Researcher: The target is a bacterial 4-hydroxybenzoyl-CoA thioesterase: MFKINMQVRDYECDLQGIVNNAVYMNYLEHARHEFLLDNNVNFVELSQQGIDLVVVKAEIEFKKSLKPADKFYVTILAKLDGRVRMKFIQNIFLEDGTLIVSATITGVVTKNGRPIKPNLGFL

The starting nanobody, numbered sequentially, is: QVQLQESGGGLVQAGGSLRLSCAASGSLSDFRWMGWYRQAPGKQRELVAVIHEDVTDYADSVKGRFTISRDNAKNTVYLQMDSLRPEDTAVYYCNAIGRSRPADQYWGQGTQVTVSS

The two are predicted to dock like this:
Amino acid sequence: MFKINMQVRDYECDLQGIVNNAVYMNYLEHARHEFLLDNNVNFVELSQQGIDLVVVKAEIEFKKSLKPADKFYVTILAKLDGRVRMKFIQNIFLEDGTLIVSATITGVVTKNGRPIKPNLGFL
Amino acid sequence: QVQLQESGGGLVQAGGSLRLSCAASGSLSDFRWMGWYRQAPGKQRELVAVIHEDVTDYADSVKGRFTISRDNAKNTVYLQMDSLRPEDTAVYYCNAIGRSRPADQYWGQGTQVTVSS
């Protein structure tokens, strides 16, 4: 199962001592990058060939806040969504399994800006 | 209020099999995430298997031995556990995350699995 452990950095928190909502998008994106690498898909290299993963929709629900030094993990399930889209089912949990964020991220793989069928090997 | 009830735990010898069931009080279509966790004495709760619609995934320690599945007609999620090892001994919990806004998290009360050598 793909799961990446992370910890809140001090600079990610606002003056109220909690993680800013925008930072959760960065956690989700980092997890997707690592997930793809774990499946032998490197978009840094593919981008040099004109192949990019473009996020076209993000559905995010914030259930609870993370605080300084909190340890958490991000999970990912990936599936095809029609002919050219793929979905990433992502959750952020505290180490004890408490749900922090529930998210569904929809992406399109493009070749030179044109949508193509995802052929990533693991779907 | 959603309720999850696990069953099928018990004592089994190493190499044996068990099938756990998680019966939901409502439709499985109300959940975007269902899964099994386990907690051995003195350890943190560990995510074991997950299912979203027809997509499944497993912890590395159980891949090839455990299978998660669902039966929408019975509102039940299963964990088929084959080739059991003593280290699989734990309380197994069913978990679900709803599709509604807000997406609430639900837990069962757990079922004990004990694998003897």

Modeller: All structures and binding outcomes here are computed, not measured.

Researcher: Summarise what V55I+Y58S does to binding.

Modeller: Predicted binding is enhanced. In CDR2, I55 still packs against target L77 and K79, perhaps more snugly with its extra carbon. S58 keeps the backbone hydrogen bond to target M1, which needs no aromatic ring, and binder D60 gains one to M1's backbone. This becomes the template.

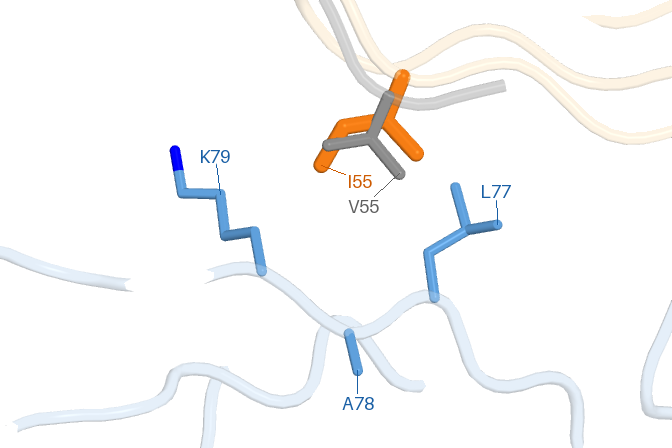
V55I beside target L77, A78 and K79, with the old side chain gray, the new orange and the target blue. These views use one predicted model apiece and draw its polar contacts as dashes; the text follows the consensus of the predictions, so the two can differ.

Researcher: Does D57Y+S100I reduce affinity?

Modeller: Yes, predicted affinity falls sharply, and no reliable pose emerges. D57 in CDR2 lay against target M1, while S100 in CDR3 had no stable partner. Those contacts don't explain the drop. The template stays.

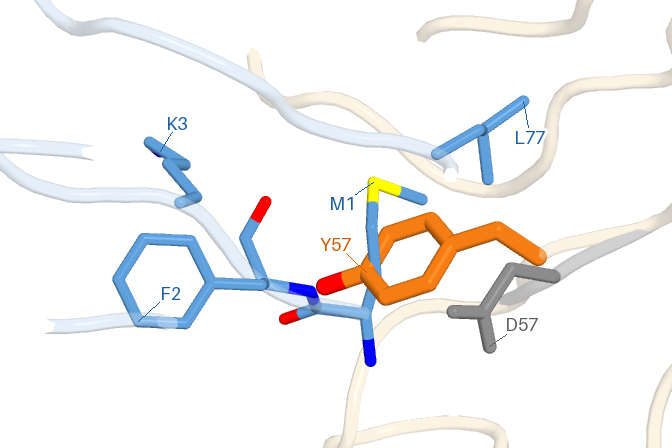
D57Y, overlaid on the earlier pose, near target M1, F2, K3 and L77.

Researcher: How is binding affected by R32K+D57E+P102R?

Modeller: Negatively, in the prediction. In CDR1, R32 hydrogen-bonded to target N91, S102, T104 and the A103 backbone; lysine, with its smaller charged tip, misses N91. E57 adds packing on target L77, and R102 in CDR3 makes a backbone bond to target K63, but binder D60 loses M1. The losses may outweigh the gains.

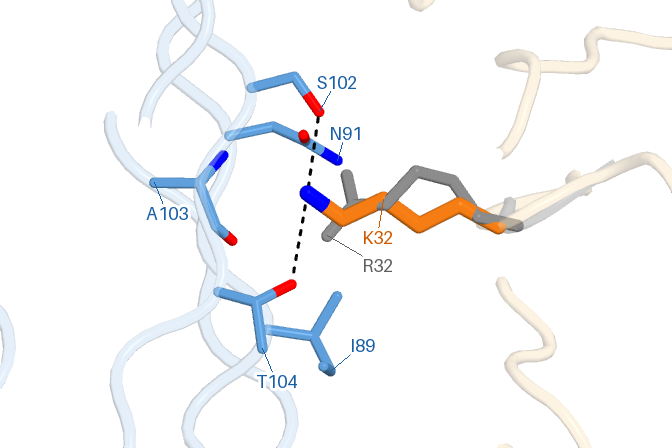
R32K with target I89, N91, S102, A103 and T104.

Researcher: Does V50G+D57I+A103G bind more tightly or more loosely than the template?

Modeller: Far more loosely, by prediction, with no dependable pose. In CDR2, V50 packed against target M1 and L77, and D57 against M1; in CDR3, A103's backbone bonded to target E61. The glycines may remove packing and loosen the loops.

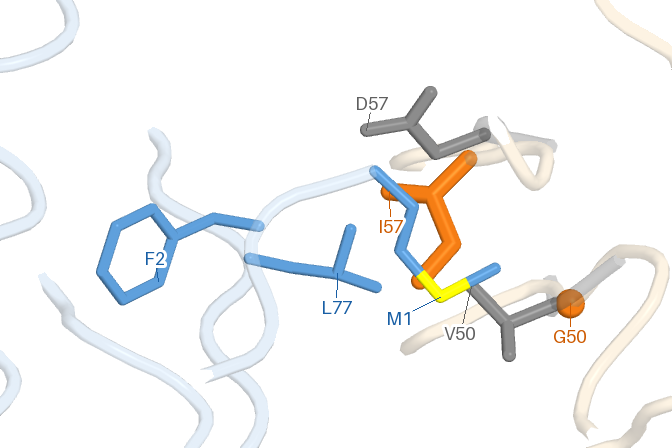
D57I and V50G, overlaid on the earlier pose, near target M1, F2 and L77.

Researcher: What is the consequence of W33S+D57I+A103N?

Modeller: Greatly reduced predicted binding, with no settled pose. W33 in CDR1 covered target T75, L77, N91 and F93, a patch serine is too small to span. That is a plausible cause, though the binder's contacts with target M1 and E61 could also suffer.

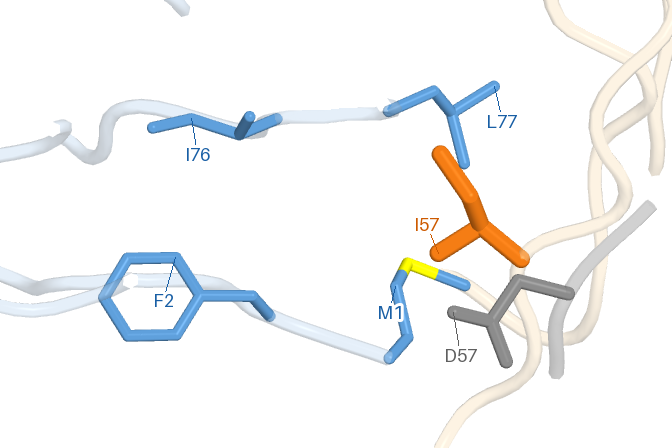
D57I, overlaid on the earlier pose, near target M1, F2, I76 and L77.

Researcher: Does R32Q+P102N lower affinity?

Modeller: Yes, modelled affinity decreases. The shorter, neutral Q32 bonds to target N91 and S102 but misses T104 and A103. N102 only grazes target E61, much as proline did, and binder W107 leaves target G97. The thinner hydrogen bonding may matter in this setting.

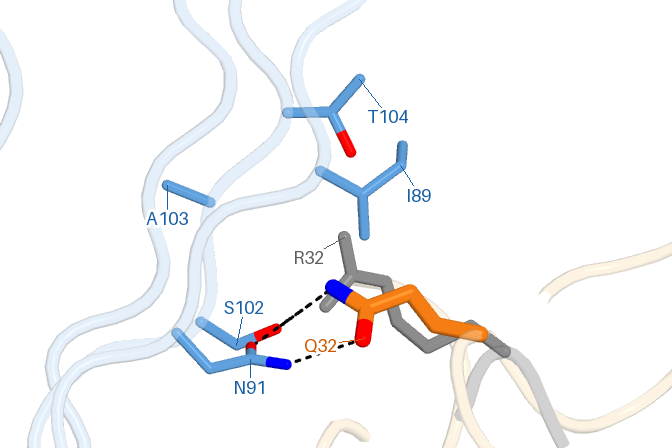
R32Q with target I89, N91, S102, A103 and T104.

Researcher: How does R32Y+W33Y affect binding?

Modeller: It is predicted to weaken it. Y32 keeps the bond to target N91 but trades its other bonds for packing on I89 and S102. Y33 bonds to target T75 and touches N91, yet loses L77 and F93, suggesting that the smaller ring covers this hydrophobic patch less well.

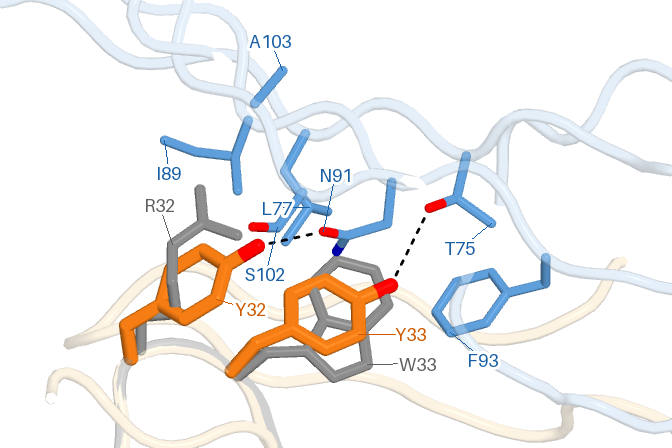
R32Y and W33Y with target T75, L77, I89, N91 and F93.

Researcher: Is R32Q+D57Y+S100I tighter or looser than the template?

Modeller: Tighter, in the prediction. Q32 bonds only to target N91, Y57 lays its ring against target M1 and K3, and I100 has no stable partner. Binder W33 swaps target N91 and F93 for M1, which binder L47 loses. Framework Y37 gains a bond to target Y73 and packing on D96.

D57Y+S100I alone fared badly, so R32Q makes the difference here, although it lost ground alongside P102N. Perhaps it lets the binder settle differently. This is the new template.

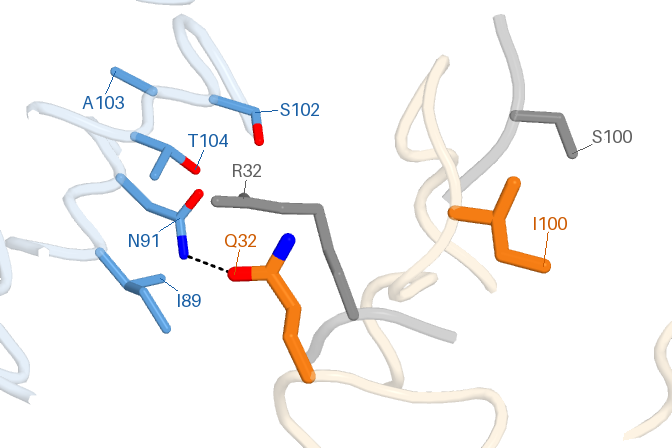
R32Q and S100I with target I89, N91, S102, A103 and T104.

Researcher: Sum up the effect of R101Q+P102V+D104N.

Modeller: Much weaker predicted binding, without a credible pose. In CDR3, R101 formed a salt bridge with target E61 and bonded to T104 and the S102 backbone. D104 paired with target K63, while P102 hardly touched. Neutral amides cannot make either salt bridge, which probably contributes.

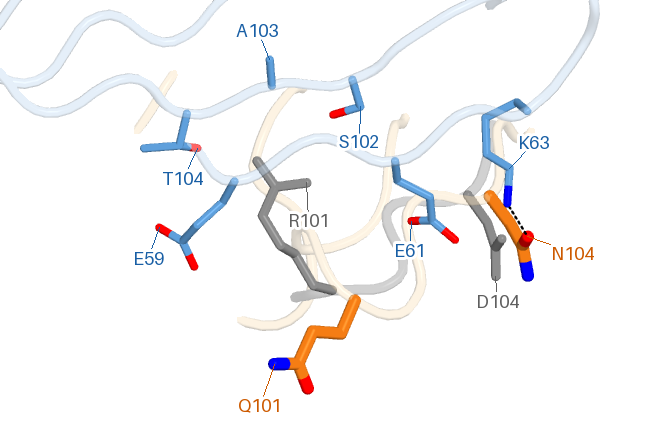
R101Q and D104N with target E59, E61, K63 and T104.

Researcher: Does E53L+R101L cost affinity?

Modeller: Yes, a great deal by prediction, and the pose is uncertain. E53 in CDR2 paired with target K79, and R101 with target E61. Leucines would leave both target charges without those partners.

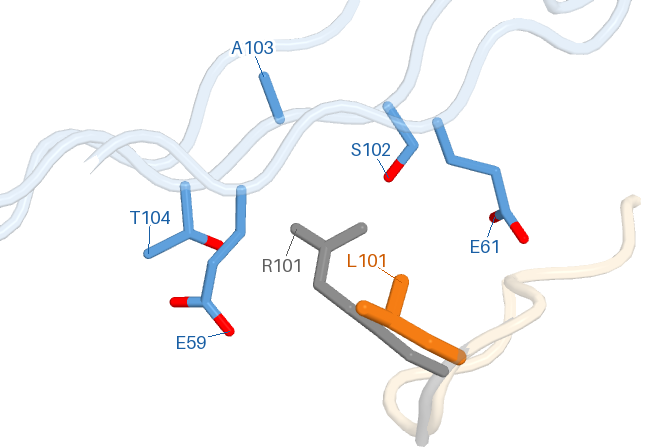
R101L with target E59, E61, S102, A103 and T104.

Researcher: What happens to binding with Y57D+R101P?

Modeller: The computed effect is strongly negative. D57 keeps target M1 but loses K3, and P101 merely brushes target E61, with arginine's salt bridge and hydrogen bonds gone. Binder Q32 switches from target N91 to S102, W33 returns from M1 to F93, and Y37 loses target Y73. The lost arginine is a likely factor, but it isn't isolated.

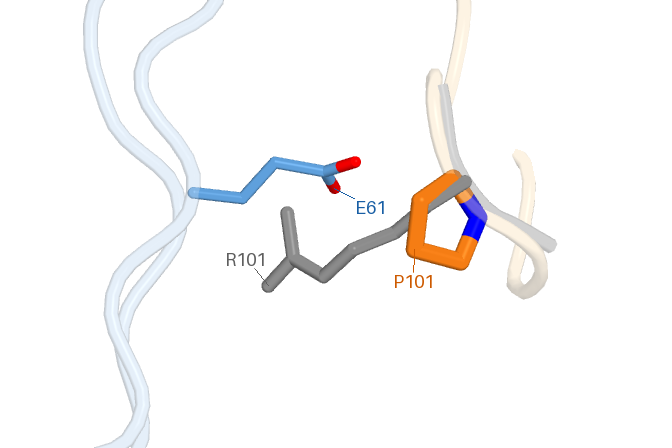
R101P near target E61, with the old binder overlaid on the new pose.

Researcher: Does V50A+P102R tighten or loosen binding?

Modeller: It is expected to loosen it greatly, leaving no trustworthy pose. In this template V50 only grazes target M1, and P102 target E61 and K63. Such light contacts don't explain the result.

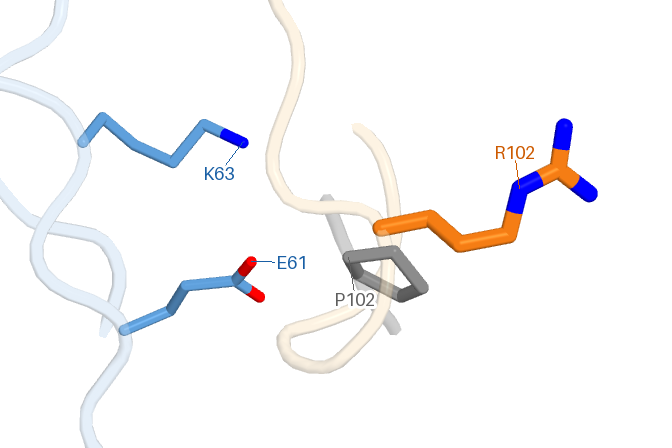
P102R with target E61 and K63.

Researcher: Summarise the result of I55P+Y57V+A103G.

Modeller: Sharply reduced predicted binding, with the pose unresolved. I55 packed on target L77, Y57 on M1 and K3, and the binder's A103 backbone bonded to target E61 and K63. Proline may distort CDR2, valine offers less surface, and glycine may make CDR3 too flexible.

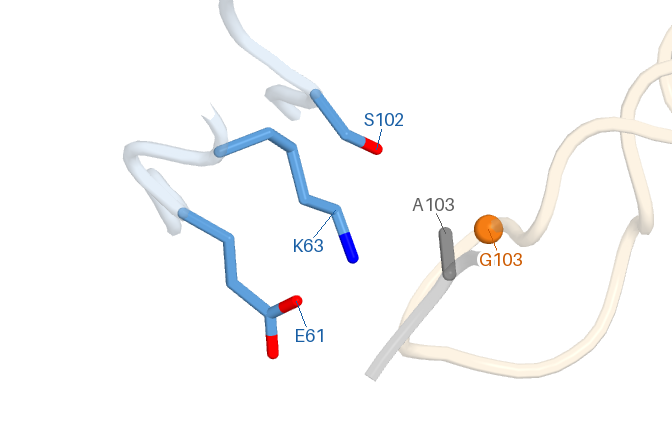
A103G with target E61, K63 and S102.

Researcher: Does Q32H+Y57M+R101Y reduce affinity?

Modeller: Yes, predicted affinity drops steeply, and no clear pose appears. The mutations replace the residues bonding to target N91, packing on M1 and K3, and pairing with E61. Tyrosine cannot supply arginine's charge, though any of the mutations could contribute.

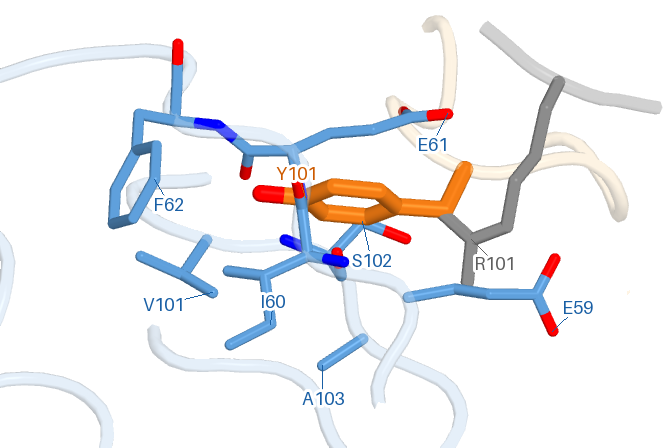
R101Y, overlaid on the earlier pose, near target E59, I60, E61 and F62.

Researcher: How is binding affected by M34L+P102N?

Modeller: Positively, according to the prediction. Position 34 in CDR1 has no stable target contact before or after, so any effect is probably indirect. N102 makes a backbone bond to target E61, which proline only brushed; asparagine may let the loop align better here. Binder Q32 gains target S102, and W33 trades M1 for F2 and T75, although Y37 and R45 lose packing on target D96. P102N didn't make that bond alongside R32Q earlier, so context seems to matter. This becomes the template.

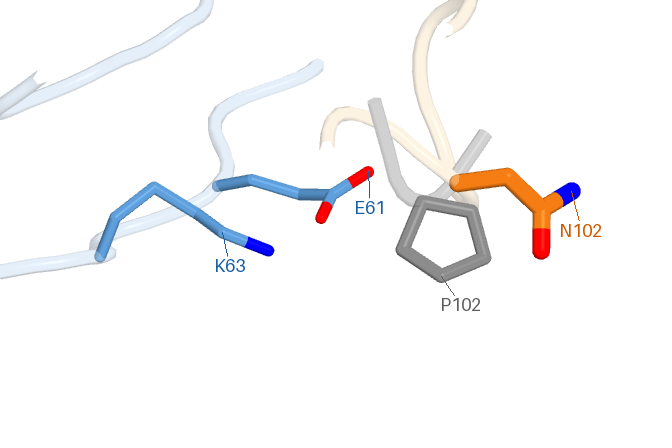
P102N with target E61 and K63.

Researcher: Does W33Y+A103G bind more tightly or more loosely?

Modeller: Much more loosely, by prediction, with no convincing pose. W33 packed on target F2, T75 and F93, and the binder's A103 backbone bonded to target E61. A smaller ring and a floppier loop could undermine both sites. The template stays.

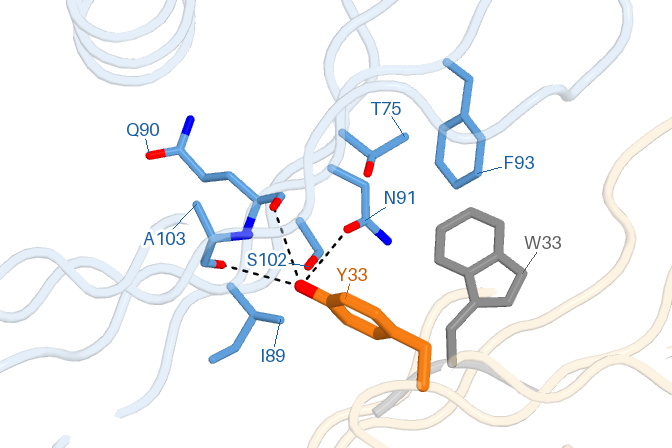
W33Y with target T75, I89, N91 and F93.

Researcher: Which design is best overall?

Modeller: The one carrying R32Q+M34L+V55I+D57Y+Y58S+S100I+P102N. It is predicted to bind far better than the start, with a confidently modelled interface.

Its sequence is: QVQLQESGGGLVQAGGSLRLSCAASGSLSDFQWLGWYRQAPGKQRELVAVIHEDITYSADSVKGRFTISRDNAKNTVYLQMDSLRPEDTAVYYCNAIGRIRNADQYWGQGTQVTVSS

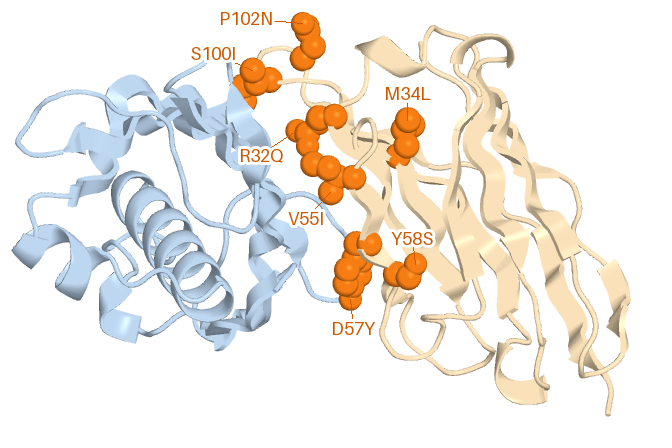
The final complex, target pale blue and binder pale orange, with side chains that differ from the start as orange spheres.

Researcher: What does this target want from a binder?

Modeller: The predictions favor hydrophobic cover: binder W33 on target F2, T75 and F93, L47, V50 and Y57 around F2, and I97 on F93 and L99. Polar contacts flank this, with binder Q32 bonding to target N91 and S102, Y37 to Y73, and Q105 to the G97 and L99 backbones. Acidic side chains at binder 53 and 104 pair with target K79 and K63.

CDR3 lies along the target's E61 strand, with I100 now packing there and binder residues 101 to 103 making backbone bonds. Every mutant replacing R101 fared much worse, although the final model no longer shows its salt bridge.

The predictions argue against shrinking W33 or V50, putting glycine at binder 103, or removing the charges at 53, 101 and 104. Those mutations always came with others, so individual blame is uncertain, and positions 32, 57, 100 and 102 show how much a mutation's predicted effect can depend on its company.